# Mutating a helical minibinder against a Pedobacter response regulator receiver domain

The site on this target, a response regulator receiver domain-containing protein from Pedobacter, posed a mixed chemical problem. Its largely helical surface placed acidic side chains beside methionines and a tyrosine, so a binder had to accommodate both charged groups and nonpolar patches. All structures and outcomes here were computed by a predictive model, and real binding may differ.

Target sequence: MKKVYLIDDDEVFVFLTKRIIEKSNANVSIQVFTNGQDAIDHLMDIALDKDALPDVILLDLNMPVMDGWEFLEAYQYIEFANKRPDLYIVTSSISPHEIERAKHLKIVNEFIVKPLAKEKFIEIISNL

Starting binder, 64 residues: MKKRLTPAEREERERAARREISALFIARIRELRRAGKATPEEGVEVYSRHIAKLRAMLREIARQ

A model of the two together, with the target as the first chain:
Amino acid sequence: MKKVYLIDDDEVFVFLTKRIIEKSNANVSIQVFTNGQDAIDHLMDIALDKDALPDVILLDLNMPVMDGWEFLEAYQYIEFANKRPDLYIVTSSISPHEIERAKHLKIVNEFIVKPLAKEKFIEIISNL
Amino acid sequence: MKKRLTPAEREERERAARREISALFIARIRELRRAGKATPEEGVEVYSRHIAKLRAMLREIARQ
């Protein structure tokens, strides 16, 4: 079973993403964090447990408490017992500045503008 | 010391410990970045130090 973390405070997007997972017939579990701080707390707690690590992180940039850029600032230093999760930015922003910034981060696999299409989700899971 | 934490009390203490340590870690990283000293080596070292402290706190909570 593939494990996905969705870090996004948008309840509508979370609902739609869960539906995509259901319709894709992928053997996938999802865990949702509504801000970056809760996600960092959790990741620091489980980083050395190779069996608890997510395979994929889907990260929004616009969130309360700790936004996606602030999350990445801390996340980059977390040491994982095994391969670091594949991380995708999935956000409403079409800012060329943010897109270019993301391209220079080795820990970011891809910058995806919402909505997240079913075909794109299947591609992400197939790359695991 | 005969009093033991209930499961709910233990969970709350663990949650508080995680937040305290992550907040300190994040604050330290931001200080290093503002000072221009946030190298990969320094950042990982800061992370390692904070994780060691968190694990010690969690072990102590588990003993109660």

The binder faced the site with two helices and their connecting loop. A script chose binder mutations, and each candidate was compared with the parent sequence, the best design up to that point.

## 1. R33M

Binder R33, in the first helix, lay against target E73 and formed a salt bridge with it. With methionine there, predicted affinity decreased sharply. The model could not place the candidate reliably. Methionine is long but uncharged, so the missing ion pair was a plausible cause.

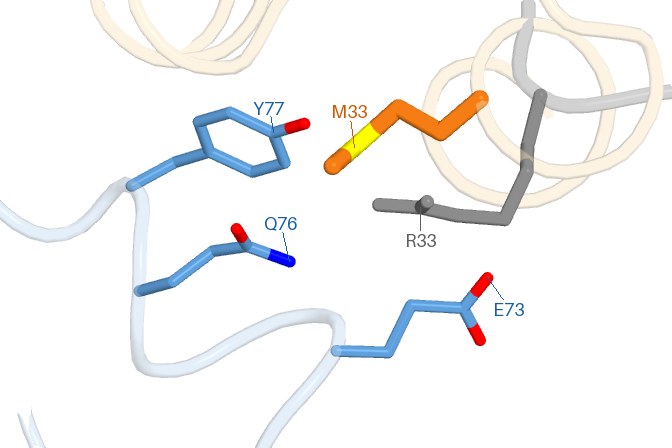
R33M overlaid on the parent's pose near target E73, Q76 and Y77, with the old side chain gray, the new one orange and target residues blue. Dashes in these pictures mark polar contacts in a single prediction; the text counts only contacts that most of the models share.

## 2. A38M

In the connecting loop, binder A38 hydrogen-bonded to target Y77 through its backbone. The candidate ranked worse. M38 rested against Y77, but the hydrogen bond disappeared, as did the contact between binder F25 and that tyrosine. The longer side chain apparently disturbed an existing fit.

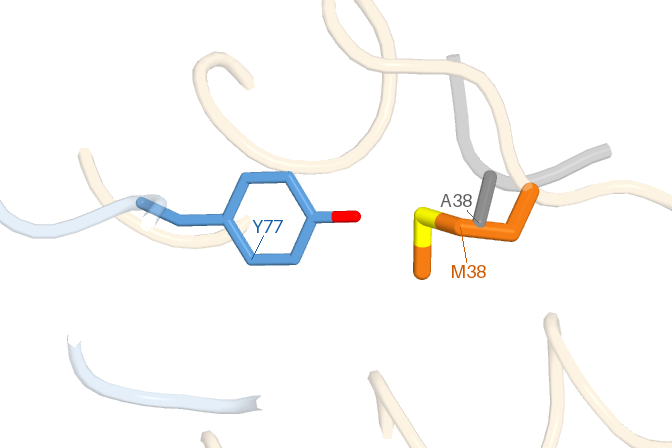
A38M beside target Y77.

## 3. R18Q/Y47E

Binder R18, in the first helix, formed a salt bridge with target D45, while binder Y47, in the second, lay against target M44, Y77, I78 and E79. The pair underperformed badly in silico, and no dependable complex emerged. Removing a positive charge and exchanging a ring for a carboxylate could each have been costly on an acidic surface, but their effects were not separated.

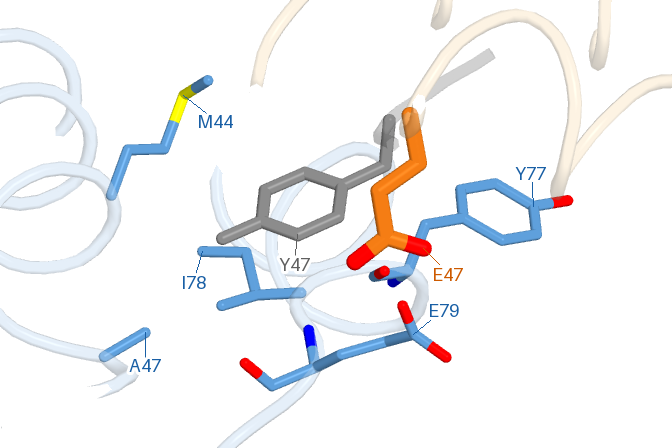
Y47E overlaid on the parent's pose among target M44, Y77, I78 and E79.

## 4. A23Q

Binder A23, in the first helix, had no consistent contact with the target. The glutamine candidate was expected to be a stronger binder and became the parent sequence. Q23 only grazed target Q37. A polar amide suits such a peripheral position, although so light a contact hardly explained the gain.

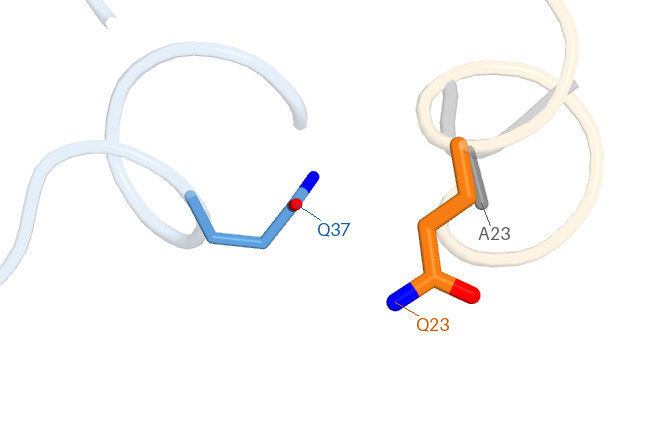
A23Q beside target Q37.

## 5. S22G

Binder S22, in the first helix, hydrogen-bonded to target Q37 and D41. Glycine was expected to hurt considerably. G22 bonded to Q37 through its backbone, but the D41 bond was gone. Binder I26 gained target I40, while binder F25 lost target Y77 and binder R30 lost a salt bridge to target E73. Losing the hydroxyl, together with glycine's poor helix propensity, may have unsettled the helix.

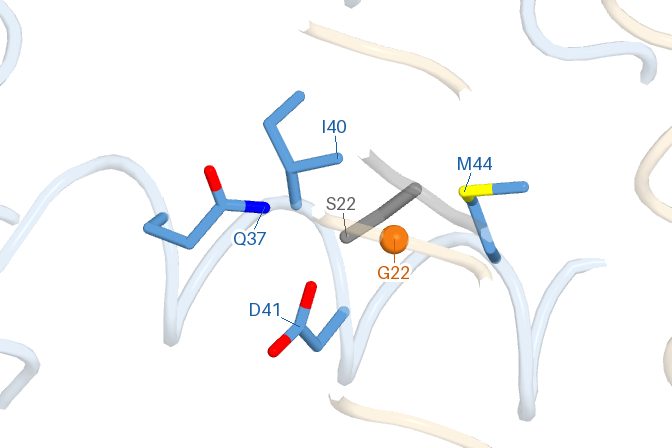
S22G with target Q37, I40, D41 and M44.

## 6. R18K/Q23N

Binder R18 paired with target D45, and binder Q23 brushed target Q37. Predicted affinity was essentially unchanged, and the parent sequence was retained. K18 kept the packing and salt bridge with D45, and N23 still brushed Q37. Preserving the charge at one position and the amide at the other seemed sufficient.

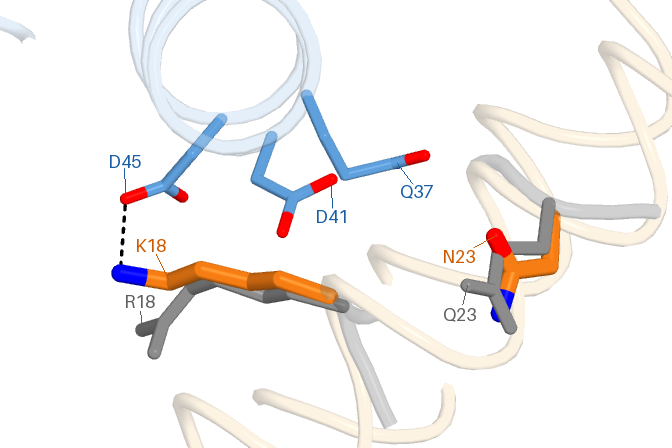
R18K/Q23N with target Q37, D41 and D45.

## 7. S22Y

Tyrosine replaced binder S22, the hydrogen-bond partner of target Q37 and D41. The candidate ranked far worse and had no well-defined binding mode. Tyrosine also carries a hydroxyl, but at the far end of a bulky ring. Together with the glycine result, this suggested a need for a small polar group close to the backbone.

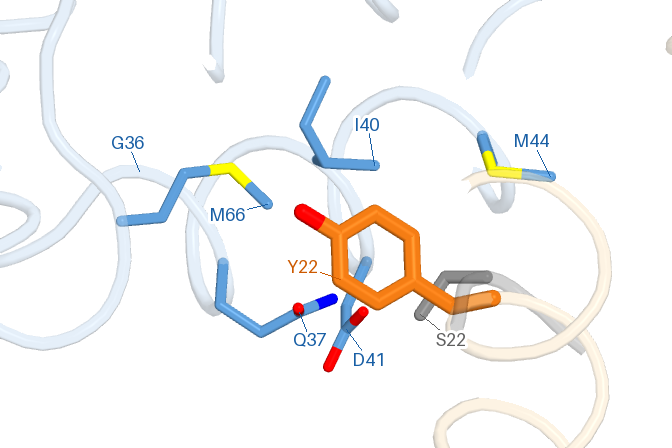
S22Y overlaid on the parent's pose near target Q37, I40, D41 and M66.

## 8. G43V

Binder G43, in the second helix, made only glancing contact with target Y77. Valine produced a large decrease in predicted affinity, leaving the binder's placement uncertain. Glycine lets neighboring groups approach a helix closely, and a branched side chain may have occupied space needed by the tyrosine.

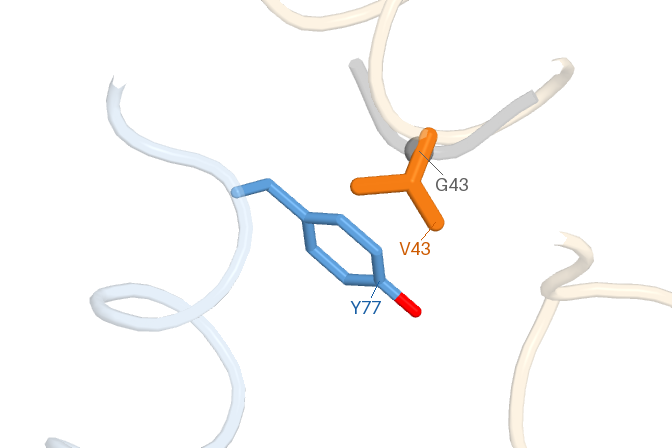
G43V overlaid on the parent's pose beside target Y77.

## 9. I21L

Binder I21, in the first helix, lightly touched target M44. The leucine candidate was expected to be a much weaker binder, and the model settled on no convincing complex. The contacts did not explain so large an effect from an isomer, though altered branching might have changed packing within the binder.

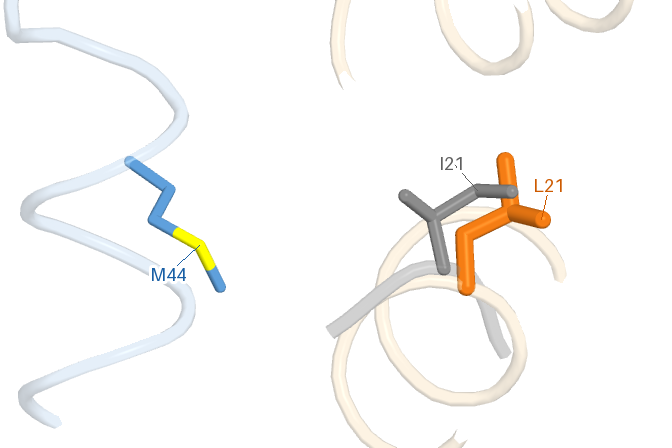
I21L beside target M44.

## 10. R19K/G43A

Binder R19, in the first helix, lay against target Q37 and D41 and formed salt bridges with target D38 and D41. Binder G43 skimmed target Y77. In silico, the candidate underperformed by a wide margin and could not be positioned with confidence. Lysine may span two carboxylates less readily than arginine, and alanine may have crowded Y77, but this candidate could not distinguish those explanations.

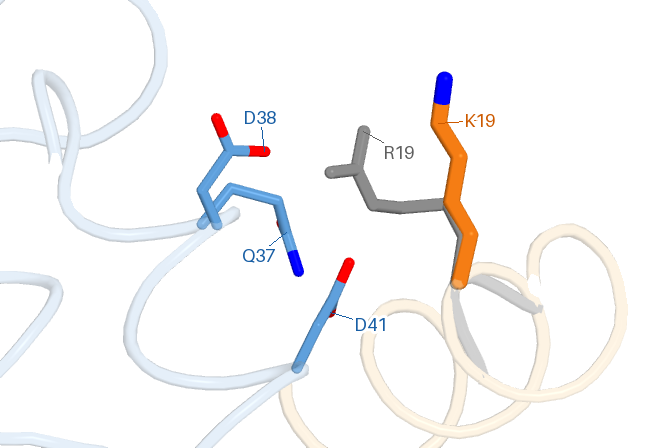
R19K overlaid on the parent's pose with target Q37, D38 and D41.

## 11. E45K/I51V

Both positions lay in the second helix, where binder E45 had no lasting target contact and binder I51 rested against target M44. Predicted affinity increased, and both mutations joined A23Q in the parent sequence. K45 remained out of steady contact, and V51 only grazed M44, so the contacts did not account for the gain. The charge reversal may have suited the acidic target at a distance, but neither mutation was tested alone.

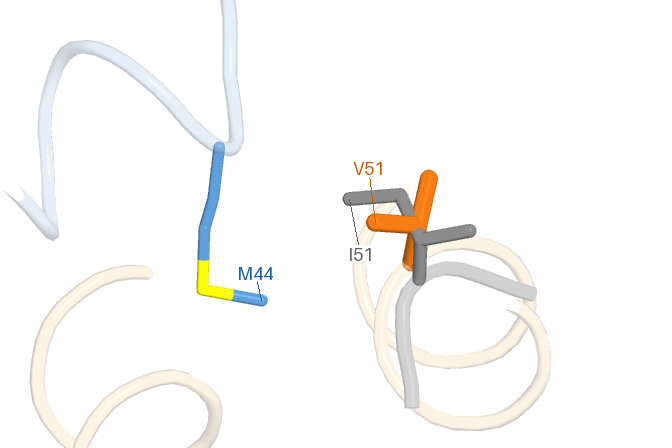
I51V beside target M44.

## 12. L58Y

Late in the second helix, binder L58 made marginal contact with target D45. Tyrosine was expected to hurt substantially, even though Y58 gained a hydrogen bond to D45. The contacts left the decline unexplained. One possibility was that leucine fitted better between the binder's own helices.

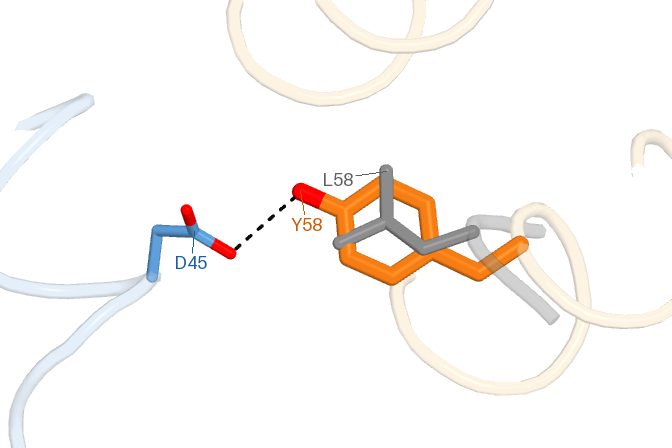
L58Y beside target D45.

## 13. Y47Q

The ring of binder Y47 spanned target M44, Y77, I78 and E79. With glutamine, the candidate ranked much worse. Q47 touched target M44, L48 and E79 and hydrogen-bonded to the E79 backbone, but no longer reached Y77 or I78. Contacts shifted elsewhere too: binder I26 moved from target M66 to A74, binder F25 lost A74, and binder R30 lost its salt bridge to target E70. A flexible amide probably could not replace the ring's broad packing surface.

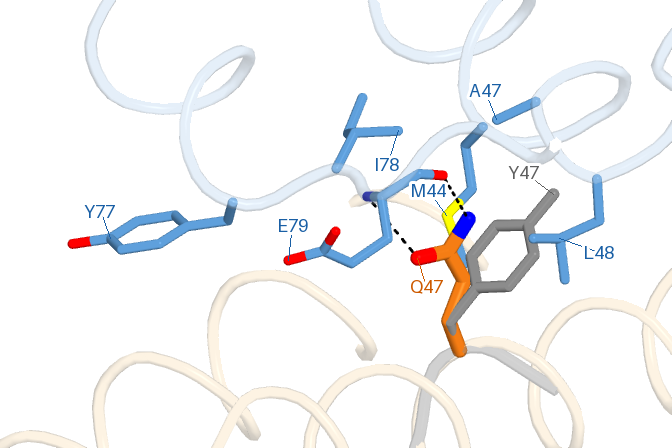
Y47Q, with the old binder overlaid on the new pose, among target M44, L48, Y77, I78 and E79.

## 14. G43Y/Y47W

Binder G43 sat at the edge of target Y77, and binder Y47, one helical turn away, contacted target M44, Y77, I78 and E79. Predicted affinity decreased steeply, and no reliable arrangement was found. Enlarging both residues may have overfilled this region. Because valine at position 43 had already been costly, the result said little about tryptophan at 47.

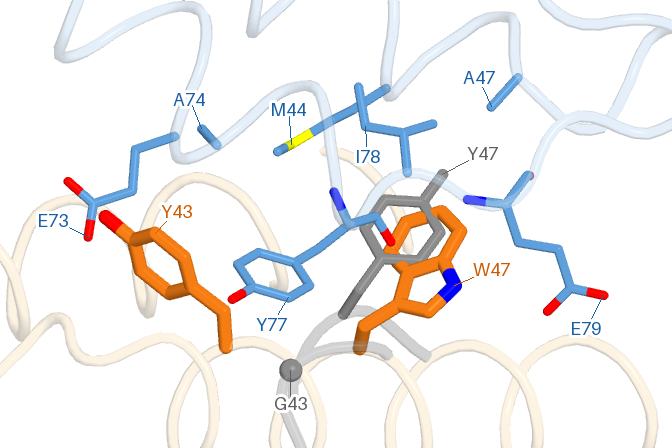
G43Y/Y47W with target M44, Y77, I78 and E79.

## 15. G43A

Alanine alone replaced binder G43, which had just reached target Y77. The candidate was expected to be a far weaker binder. A43 pressed against Y77, and binder Y47 gained a hydrogen bond to the backbone of target M44. However, binder F25 lost target A74, binder I26 exchanged target M66 for A74, and binder R30 replaced R33 in packing against target E73.

Even one methyl group appeared enough to shift the interface. It might also have accounted for candidate 10, leaving the effect of R19K unresolved.

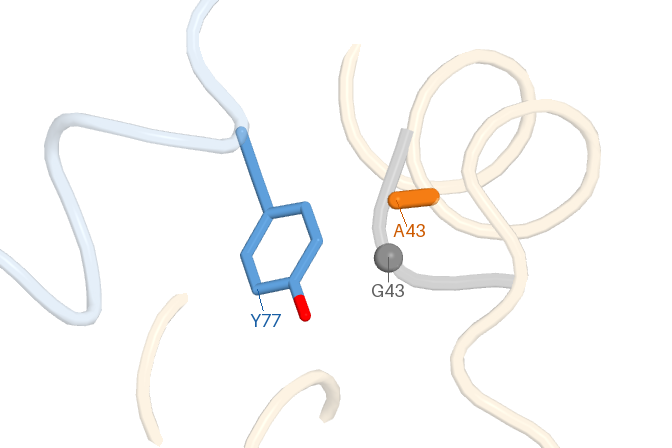
G43A beside target Y77.

## 16. R33M

Methionine again replaced binder R33 and its salt bridge to target E73, now in the parent sequence carrying A23Q/E45K/I51V. The candidate underperformed severely in silico. This time a complex could be modelled, in which M33 still lay against E73 but had no charge to pair with it. Both backgrounds thus pointed to the importance of the ion pair.

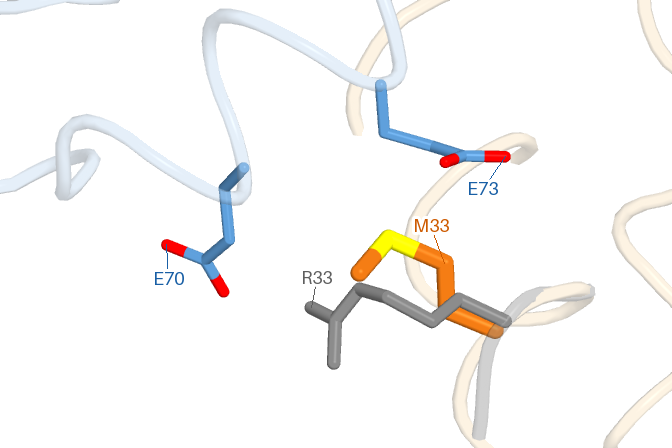
R33M, with the old binder overlaid on the new pose, near target E70 and E73.

## 17. V44A/L58Y

In the second helix, binder V44 rested on target Y77 and E79, while binder L58 grazed target D45. The combination ranked far worse. A44 retained only faint contact with its two partners, and Y58 both touched and hydrogen-bonded to D45. Thinner packing at position 44 may have contributed, but L58Y had been expected to hurt greatly on its own.

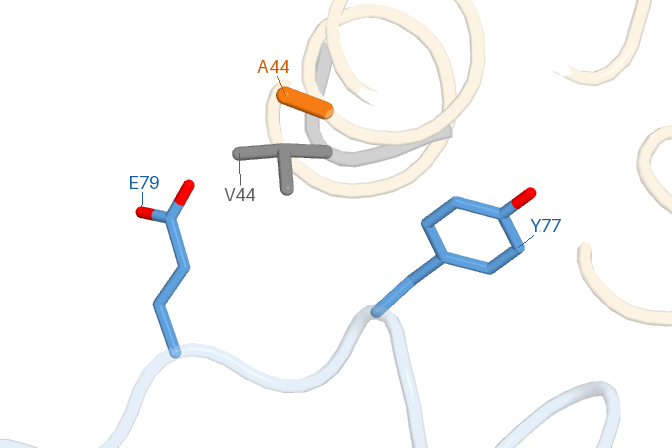
V44A with target Y77 and E79.

## 18. G43W

Tryptophan replaced binder G43, the light contact of target Y77. The mutation was expected to hurt heavily, and the model offered no trustworthy placement. As with alanine and valine, the likely reason was a lack of room for a side chain.

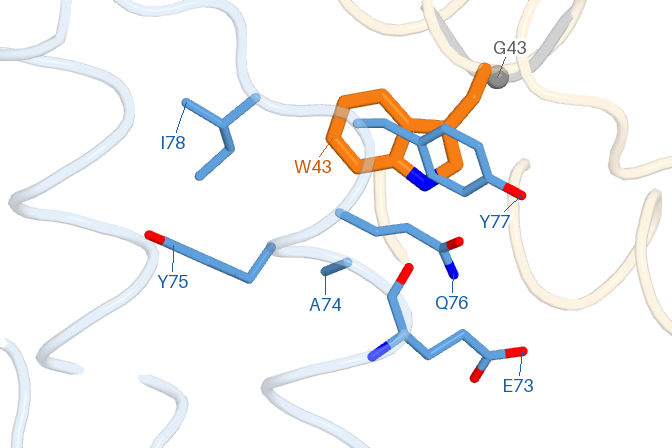
G43W overlaid on the parent's pose near target E73, A74, Y77 and I78.

## 19. F25V

Binder F25, in the first helix, lay across target M44, A74 and Y77. Valine caused a major decrease in predicted affinity, and the complex was left undefined. Although hydrophobic, valine was probably too short to cover the patch spanned by the phenyl ring.

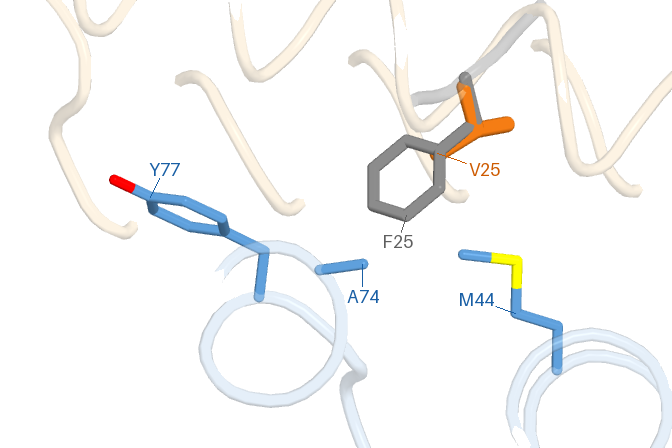
F25V with target M44, A74 and Y77.

## The final design and the target's preferences

The best design was candidate 11, which differed from the start by A23Q/E45K/I51V. It ranked far better than the starting binder, and its interface was predicted with confidence.

Final sequence: MKKRLTPAEREERERAARREISQLFIARIRELRRAGKATPEEGVKVYSRHVAKLRAMLREIARQ

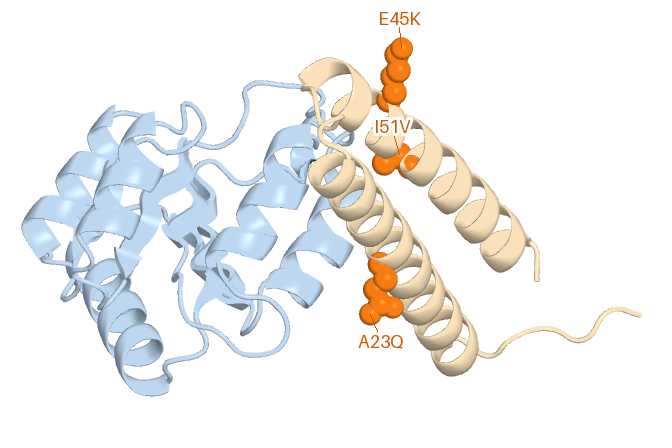
The final complex, with the target pale blue, the binder pale orange and the side chains that differ from the start as orange spheres.

The predictions favored aromatic binder residues at F25 and Y47, covering the target patch formed by M44, A74, Y77 and I78. Binder I26, I29, V44 and R55 supplied further packing, although their individual contributions were not isolated.

Around this patch, they favored positive side chains facing the target's acids. The evidence was clearest for binder R33 with target E73. Binder R19 paired with target D38 and D41, binder R30 with target E70, and binder R18 with target D45, where lysine appeared acceptable alongside Q23N. A small hydroxyl was preferred at binder S22, and binder S48 provided another hydrogen bond, to target E79.

Near target Y77, the model favored glycine at binder position 43 and alanine over methionine at 38. It disfavored bulk at those positions or at 22, loss of either aromatic ring, neutralizing R33, and the mutations I21L and L58Y. The predicted gains came from peripheral changes that preserved the central contacts, whereas a new hydrogen bond or packing contact did not by itself signal improvement.